Biochemist: A tyrosine stands on a helix of this site, right beside an arginine. What protein do they belong to?

Structural biologist: A site-specific integrase from Halobacteria, possibly just one domain of it, and the design against it is a 70-residue minibinder. All the structures and binding outcomes we discuss are computed, not measured.

Biochemist: The target sequence is: MSLEPIDAESALELYLADKENELSEASLKGHKYRLGHFVRWCDEQEIENLNTLTGRQLHRYRLWRREDGDLNKVSEKTQMDTLRVFIRWLESIDGVEQDLSQKVLSPSITPDETSET

The starting binder is: PPPGMTPAQARRLEELIAEIRNAHRAGDKRRQAFYERILKEHLQEALRKLGVSKDNIKEYYYMYLEEALQ

In silico complex, binder last:
């Protein structure tokens, strides 16, 4: 399957426009905030074309983002779940290889872990 | 409510969520924006002193905003 070149910033803009009628205003703001970190990371890693994005790079992003934001597990899960949705959307427009979203992993949350300080 | 909030802080949080919801349902965008700002400030004030990171505070903000505007 041929992939269509696209950079992270352009992809995010298209994603938000596509989701405008599916997500509430609050959800769109949250997705923009969370995915903005991914766009920033792509810039720092000099990833200019998402076609080459790999599961290994997405795992590196997870670790980087956790340290970058000093994220607790709830925040990390929410941000990685949002990233998975974005990557799946990218699959639908041939921006990344198929099934890449299955390689976006999130930490597991138990009720006790939501009580962090 | 986020871990570590006092009962008073949690009650104020619930009041702010209700004010945002009421403003949204009334179409009162000025009042909605006002209380959204107050919600963000309340979370920052309550949680920063507990050592909660800026990014975690922002995640709480979007979570409660989403709850209010359902």

How do they meet?

Structural biologist: Mostly through the binder's third helix. Its Lys58 and Tyr62 rest against that tyrosine, target Tyr33, and its Glu59 forms a salt bridge with the neighbouring Arg34. Binder Asp55 pairs with target Arg65, while binder Ser53 and Asn56 hydrogen-bond to the target backbone between Gly69 and Asn72. Farther along, binder Glu66 and Leu69 cover target Ala26. This design is our first reference, meaning the best so far, on which each step is built.

Biochemist: Does Tyr35Leu/Tyr60Leu leave binding unchanged?

Structural biologist: No, predicted binding goes up, and this becomes the reference. Tyr60, on helix 3, has no stable target contact, whereas leucine there lies against target Thr117. Binder Asp55 also gains a hydrogen bond to target Tyr33. Position 35, on helix 2, has no lasting contact either way. The new packing may help, but the two mutations cannot be separated.

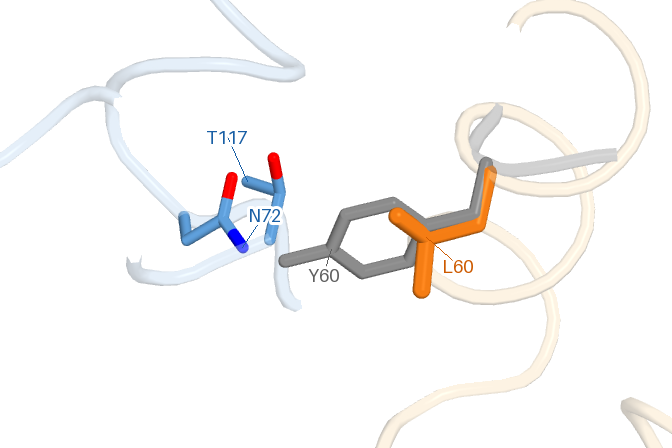
Tyr60Leu near target Asn72 and Thr117, with the old side chain gray, the new one orange and target residues blue. Only one of the repeated predictions is pictured each time, with dashes for its possible hydrogen bonds; a bond that most other predictions lack is treated as absent in the text.

Biochemist: Weaker or stronger: the binder with Glu59Leu/Tyr62Gln?

Structural biologist: Far weaker in the prediction, with no reliable placement on the target. Glu59 normally pairs with target Arg34 and hydrogen-bonds to Gln79, while the Tyr62 ring lies across target Lys29, Gly30 and Tyr33. Leucine cannot make those polar bonds and glutamine lacks the broad ring, so either loss could be responsible.

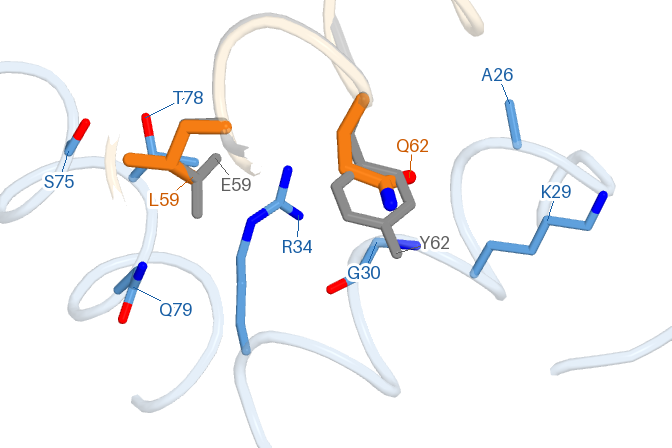
Glu59Leu/Tyr62Gln laid onto the reference pose, near target Lys29, Gly30, Arg34 and Gln79.

Biochemist: Is binding lower or higher after Pro2His/Asn56Lys/Lys58Ile/Tyr62Trp?

Structural biologist: Much lower, as modelled, and no dependable complex emerges. Pro2, in a loop, only grazes target Thr117, but Asn56 hydrogen-bonds to target Ser75 and the backbone of Asp70 and Asn72. Lysine probably cannot reproduce that short-range network. The other two mutations alter the packing around target Tyr33, so the cause remains open.

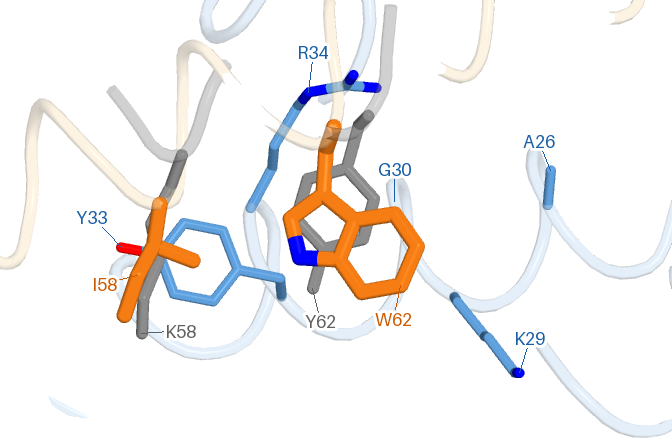
Tyr62Trp and Lys58Ile beside target Lys29, Gly30, Tyr33 and Arg34.

Biochemist: What would you anticipate from His24Lys/Asn56Ser?

Structural biologist: A large predicted decline. On helix 1, Lys24 turns histidine's faint contact with target Glu25 into a salt bridge. Ser56, however, only brushes target Asp70, Leu71, Asn72 and Ser75. I infer that serine is too short to make asparagine's hydrogen bonds, and that the new charge pair does not compensate.

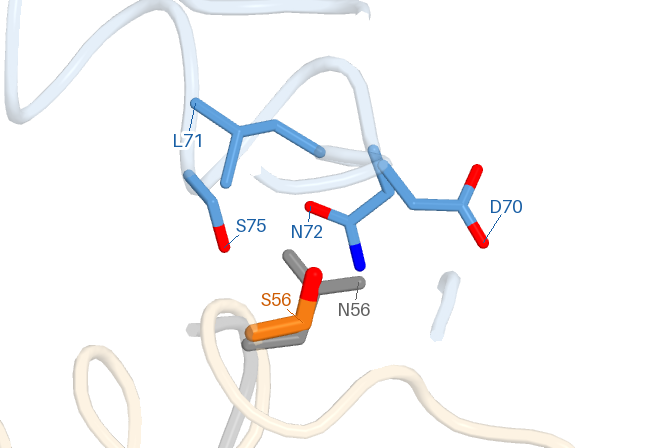
Asn56Ser with target Asp70, Leu71, Asn72 and Ser75.

Biochemist: Is the Pro3Ser/Asp55Asn/Leu60Arg/Tyr62Met version a better binder than the reference?

Structural biologist: No, it is predicted to be far poorer, without a settled pose. Asparagine keeps the shape of Asp55 but removes the charge facing target Arg65, and methionine replaces the ring lying over target Gly30. These seem likelier causes than disturbing Pro3's slight contact with target Ser115 or Leu60's packing against target Thr117, though none is isolated.

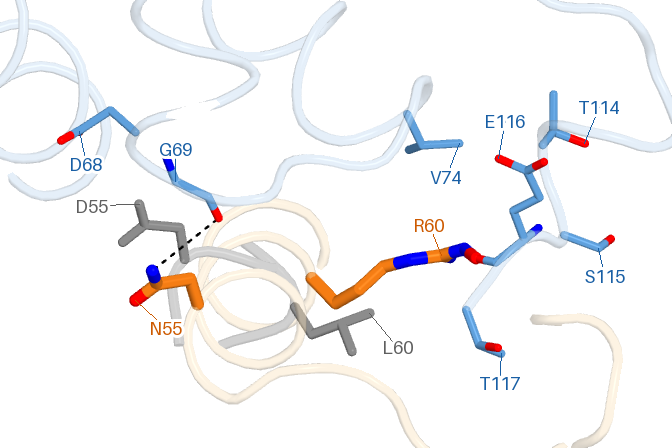
Asp55Asn and Leu60Arg with target Asp68, Gly69, Val74 and Thr114 through Thr117.

Biochemist: Does binding stay the same with Asp55Ile/Asn56Ile?

Structural biologist: No, computed binding falls sharply, and the binder's position becomes uncertain. Both original residues touch target Leu71, which might seem to invite hydrophobic replacements. But they also supply a salt bridge and several hydrogen bonds, and isoleucine would probably cover the target's polar groups without satisfying them.

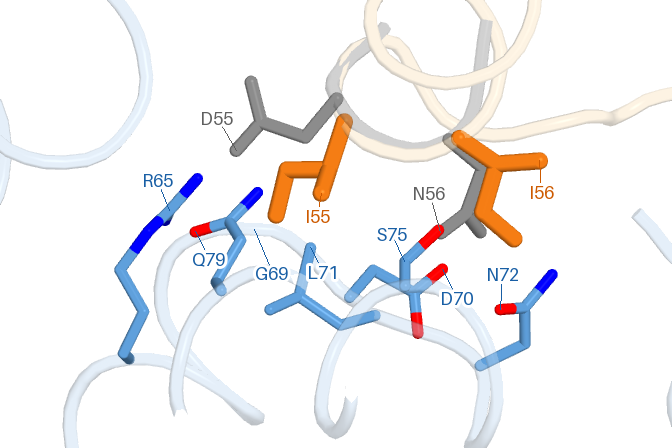
Asp55Ile/Asn56Ile laid onto the reference pose, near target Arg65, Leu71, Asn72 and Ser75.

Biochemist: Is the binder weaker or stronger with Glu36Gln/Asp55Thr/Asn56Val/Leu60Ser?

Structural biologist: Much weaker by prediction, with no trustworthy pose. Two salt bridges lose their acid: Glu36, on helix 2, with target Lys29, and Asp55 with target Arg65. Valine also removes the hydrogen-bonding amide at 56, and serine offers target Thr117 less surface than leucine. Several of these losses may add up.

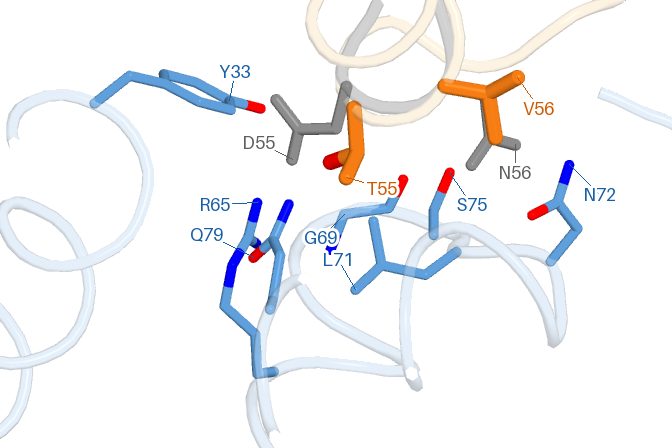
Asn56Val and Asp55Thr laid onto the reference pose, near target Tyr33, Arg65, Asn72 and Ser75.

Biochemist: Does His24Tyr/Lys49Pro/Asn56Asp/Glu66Val move binding lower or higher?

Structural biologist: Lower in the prediction, and the binder sits differently. Asp56 leaves the loop that asparagine holds and just grazes target Glu116. Position 66 moves from target Ser24, Ala26 and Ser27 to Asp81 and Thr82. Tyr24 hydrogen-bonds to target Lys19 and Glu22, while position 49, on helix 2, still has no steady contact. Aspartate lacks asparagine's side-chain hydrogen-bond donor, which could explain the shift, but proline may also disturb its helix.

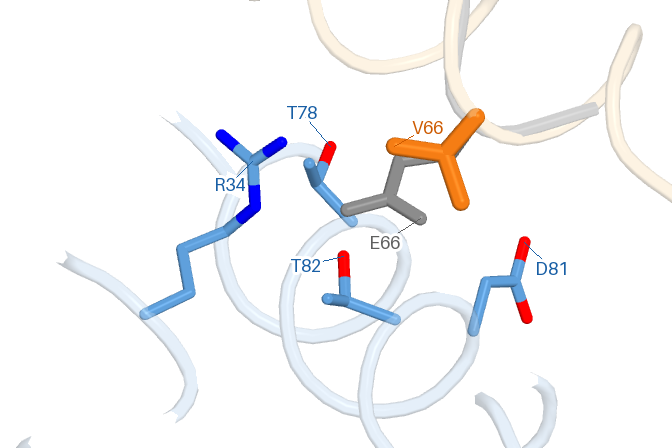
Glu66Val with the reference binder laid onto the new pose, near target Arg34, Thr78, Asp81 and Thr82.

Biochemist: What outcome would you expect for Asp55Met/Lys58Met?

Structural biologist: A steep decline in modelled binding, with no convincing complex. Methionine could plausibly imitate the way Lys58 leans on target Tyr33. It cannot replace Asp55's salt bridge to target Arg65 or its side-chain hydrogen bond to Tyr33, so I suspect position 55 more.

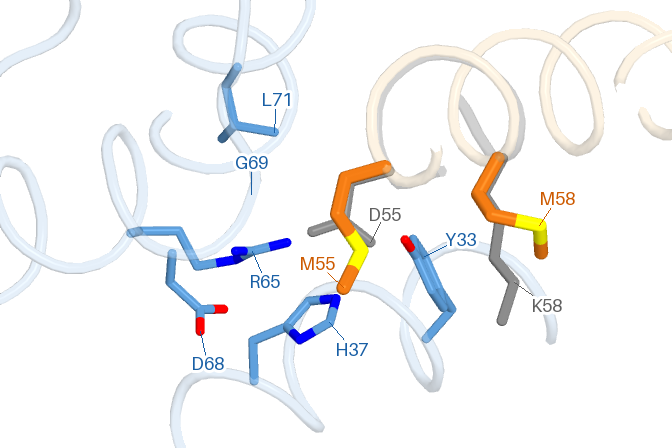
Asp55Met/Lys58Met among target Tyr33, His37, Arg65 and Leu71.

Biochemist: Does Glu66Val/Leu69Gln make a better binder than the reference?

Structural biologist: Yes, it is predicted to be better, and both mutations join the reference. Val66 gives up glutamate's hydrogen bonds to target Ser24 and Ser27 but stays against Ala26. Where Leu69 only skims the target, Gln69 packs against Ala26 and hydrogen-bonds to its backbone. Binder Glu36 also loses a close approach to the like-charged target Glu25, though binder Leu65 loses its packing on Ala26. A small hydrophobic group beside a backbone-binding amide seems to suit this alanine, but the credit belongs to the pair.

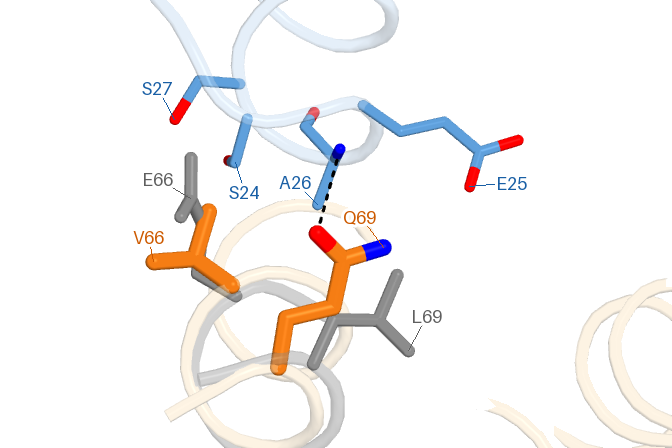
Glu66Val/Leu69Gln beside target Ser24, Glu25, Ala26 and Ser27.

Biochemist: Does Ala33Glu/His42Phe leave binding unchanged?

Structural biologist: Yes, predicted binding is about the same, so the reference stays. Both positions lie on the binder's second helix and have no stable target contact before or after, which probably explains why a new charge and a different ring matter so little.

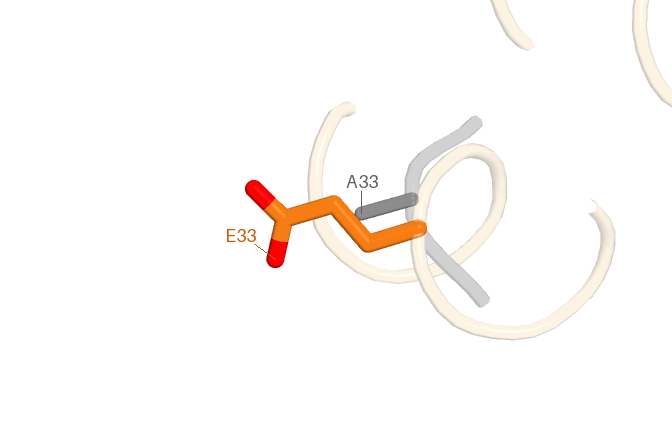
Binder mutation Ala33Glu, with no target residue close enough to draw.

Biochemist: Weaker or stronger with Glu36Arg/Asp55Gly?

Structural biologist: Far weaker, as computed, and the binder cannot be placed reliably. Arginine puts a positive charge where Glu36 pairs with target Lys29. Glycine removes a side chain that, in this reference, bonds to target Tyr33, His37 and Arg65, and it may loosen helix 3 as well. Either mutation could do the damage.

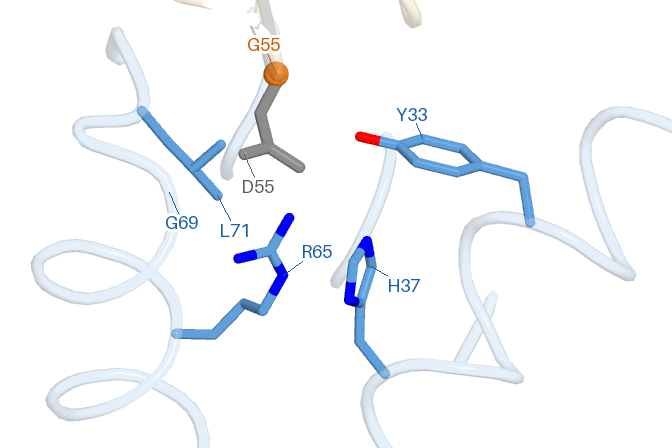
Asp55Gly laid onto the reference pose, near target Tyr33, His37, Arg65 and Leu71.

Biochemist: Is binding lower or higher after Asp55Asn/Glu59Ala?

Structural biologist: Predicted binding is much lower, with no well-defined pose. The acids facing target Arg65 and Arg34 both disappear, and alanine cannot make Glu59's hydrogen bond to target Gln79. Neither replacement adds appreciable bulk, so lost interactions are a likelier explanation than crowding.

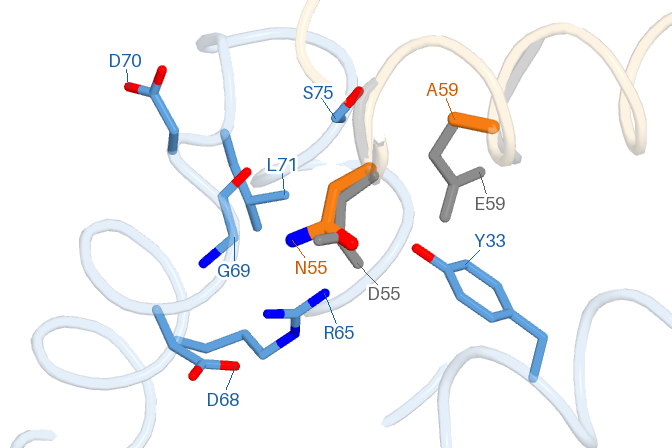
Asp55Asn/Glu59Ala laid onto the reference pose, near target Tyr33, Arg65, Leu71 and Ser75.

Biochemist: What would you anticipate with Phe34Ala/His42Phe in the binder?

Structural biologist: Essentially no predicted change, and neither is kept. These helix 2 positions make no lasting contact with the target in either form, so even removing a whole aromatic ring apparently leaves the interface alone.

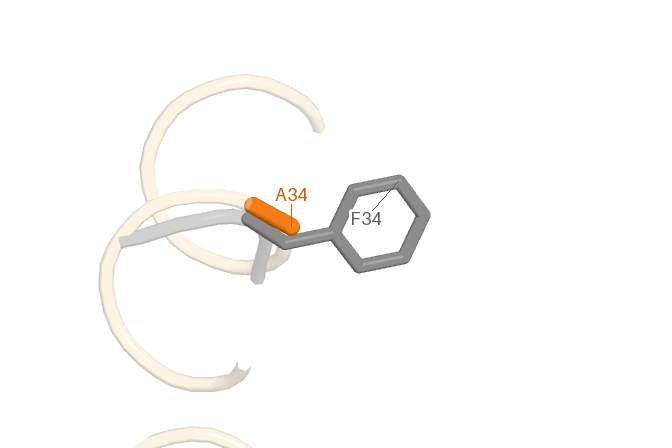
Binder mutation Phe34Ala, with no target residue near enough to appear.

Biochemist: Is the Glu36Met/Tyr62Trp version better than the reference?

Structural biologist: No, it is modelled as far poorer and finds no credible pose. Methionine cannot keep Glu36's salt bridge to target Lys29. Tryptophan is aromatic, but may be too large for tyrosine's place over target Lys29, Gly30 and Tyr33. Its earlier appearance also comes with other mutations, so that remains an inference.

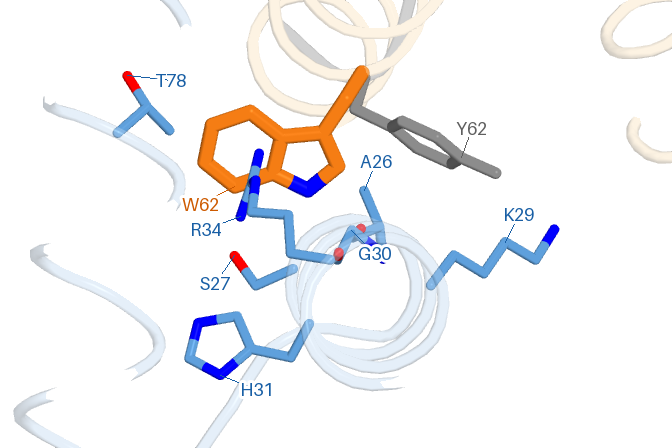
Tyr62Trp laid onto the reference pose, near target Ala26, Lys29, Gly30 and Arg34.

Biochemist: Is binding unchanged by His24Tyr/Ile38Val/Val52Ile/Lys58Ala?

Structural biologist: No, computed binding rises, and all four enter the reference. Ala58 still touches target Tyr33, so lysine's length and charge appear dispensable. Tyr24 grazes target Glu25, where histidine in the previous reference has no steady contact, and binder Gln69 gains a hydrogen bond to that glutamate. Position 38 on helix 2 and position 52 in the loop stay out of steady contact. These small changes do not reveal which mutation helps.

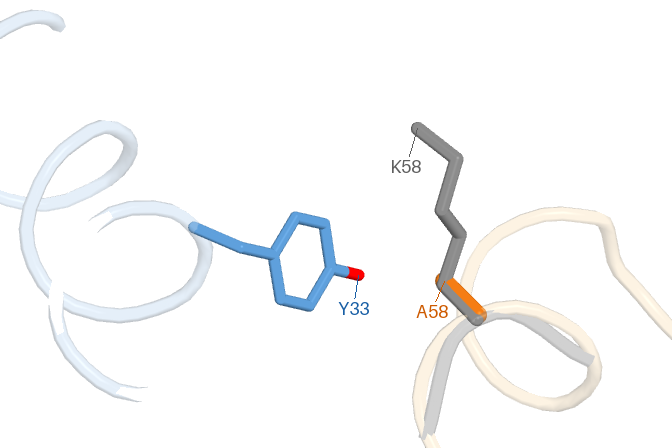
Lys58Ala beside target Tyr33.

Biochemist: Weaker or stronger: the binder with Leu65Phe/Gln69Ser?

Structural biologist: Much weaker, by prediction. Leu65 lightly touches target Ala26 and Lys29, and Gln69 hydrogen-bonds to target Glu25 and the Ala26 backbone. Neither replacement holds a contact, and farther up the helix Asp55 loses its hydrogen bonds to target Tyr33 and His37 and nears the like-charged Asp68. Serine may lack the reach to secure this end, or phenylalanine may shift the helix.

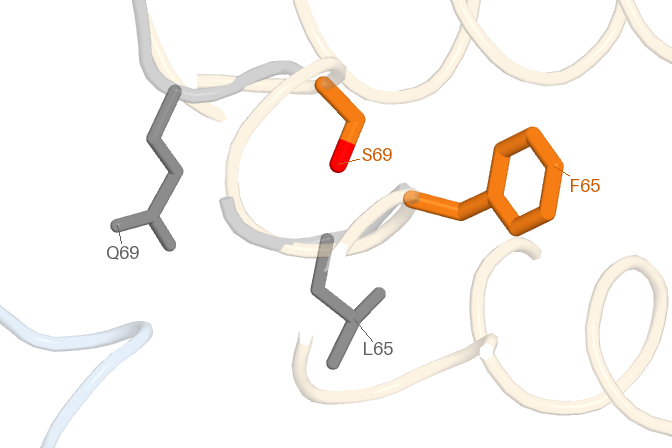
Leu65Phe/Gln69Ser with the reference binder laid onto the new pose and no target residue close enough to draw.

Biochemist: Is binding lower or higher with Gln32Arg/Asp55Glu/Glu59Arg/Val66Ile?

Structural biologist: Far lower in the model, with no secure placement. The obvious suspect is Arg59, which would face target Arg34 with a like charge. But the step also lengthens the acid at 55, enlarges the residue on target Ala26 and replaces Gln32, which hydrogen-bonds from helix 2 to target Glu25.

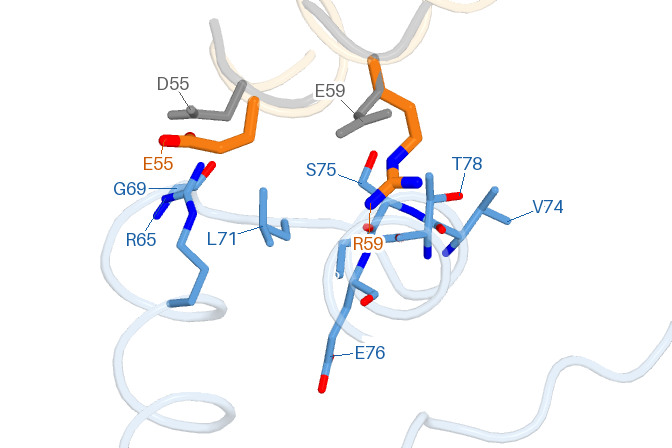
Glu59Arg and Asp55Glu laid onto the reference pose, near target Arg65, Leu71, Ser75 and Gln79.

Biochemist: What would you expect from Glu36Asp/Glu59Asp?

Structural biologist: A large decline in predicted binding, although both charges survive. Asp36 hardly reaches target Lys29, losing that salt bridge. Asp59 still pairs with target Arg34 and hydrogen-bonds to Ser75 and Gln79. Elsewhere, binder Gln32 loses its bond to target Glu25, while binder Asp55 loses those to target Tyr33 and His37 and approaches Asp68. Acids one carbon shorter may either miss their partners or reach them at the expense of neighbouring contacts.

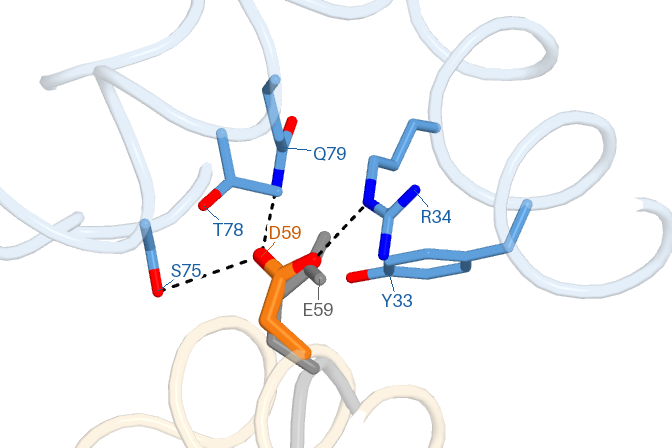
Glu59Asp among target Tyr33, Arg34, Ser75, Thr78 and Gln79.

Biochemist: Which design comes out best overall?

Structural biologist: The one carrying His24Tyr/Tyr35Leu/Ile38Val/Val52Ile/Lys58Ala/Tyr60Leu/Glu66Val/Leu69Gln. It is predicted to bind far better than the start, with a confidently modelled interface. Its sequence is: PPPGMTPAQARRLEELIAEIRNAYRAGDKRRQAFLERVLKEHLQEALRKLGISKDNIAELYYMYLVEAQQ

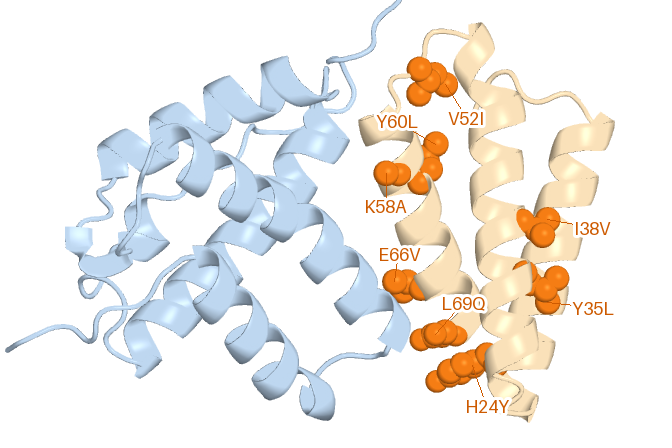
The whole final complex, with the target pale blue, the binder pale orange and side chains that differ from the start as orange spheres.

Biochemist: So what does this target want from a binder?

Structural biologist: The predictions favor a helix with closely fitted polar residues at one end. Binder Asp55 meets target Arg65, Tyr33 and His37, and binder Glu59 meets target Arg34 and Gln79. Binder Asn56, supported by Ser53, holds the target backbone around Asp70. Along the helix, they favor tyrosine at 62 over target Gly30, while alanine at 58 is enough against target Tyr33. At the other end, they favor valine at 66 together with glutamine at 69 around target Ala26. From helix 2, Glu36 and Gln32 reach target Lys29 and Glu25, respectively.

They argue against neutralizing, reversing or resizing the interface acids, putting hydrophobic residues at 55, 56 or 59, replacing Asn56 or Tyr62 even with close relatives, and combining a bulkier residue at 65 with a shorter one at 69. Binder positions 33, 34 and 42 appear tolerant. Every step changes several residues, so these preferences are inferred from combinations, but together they suggest that a side chain here needs suitable reach as well as suitable charge.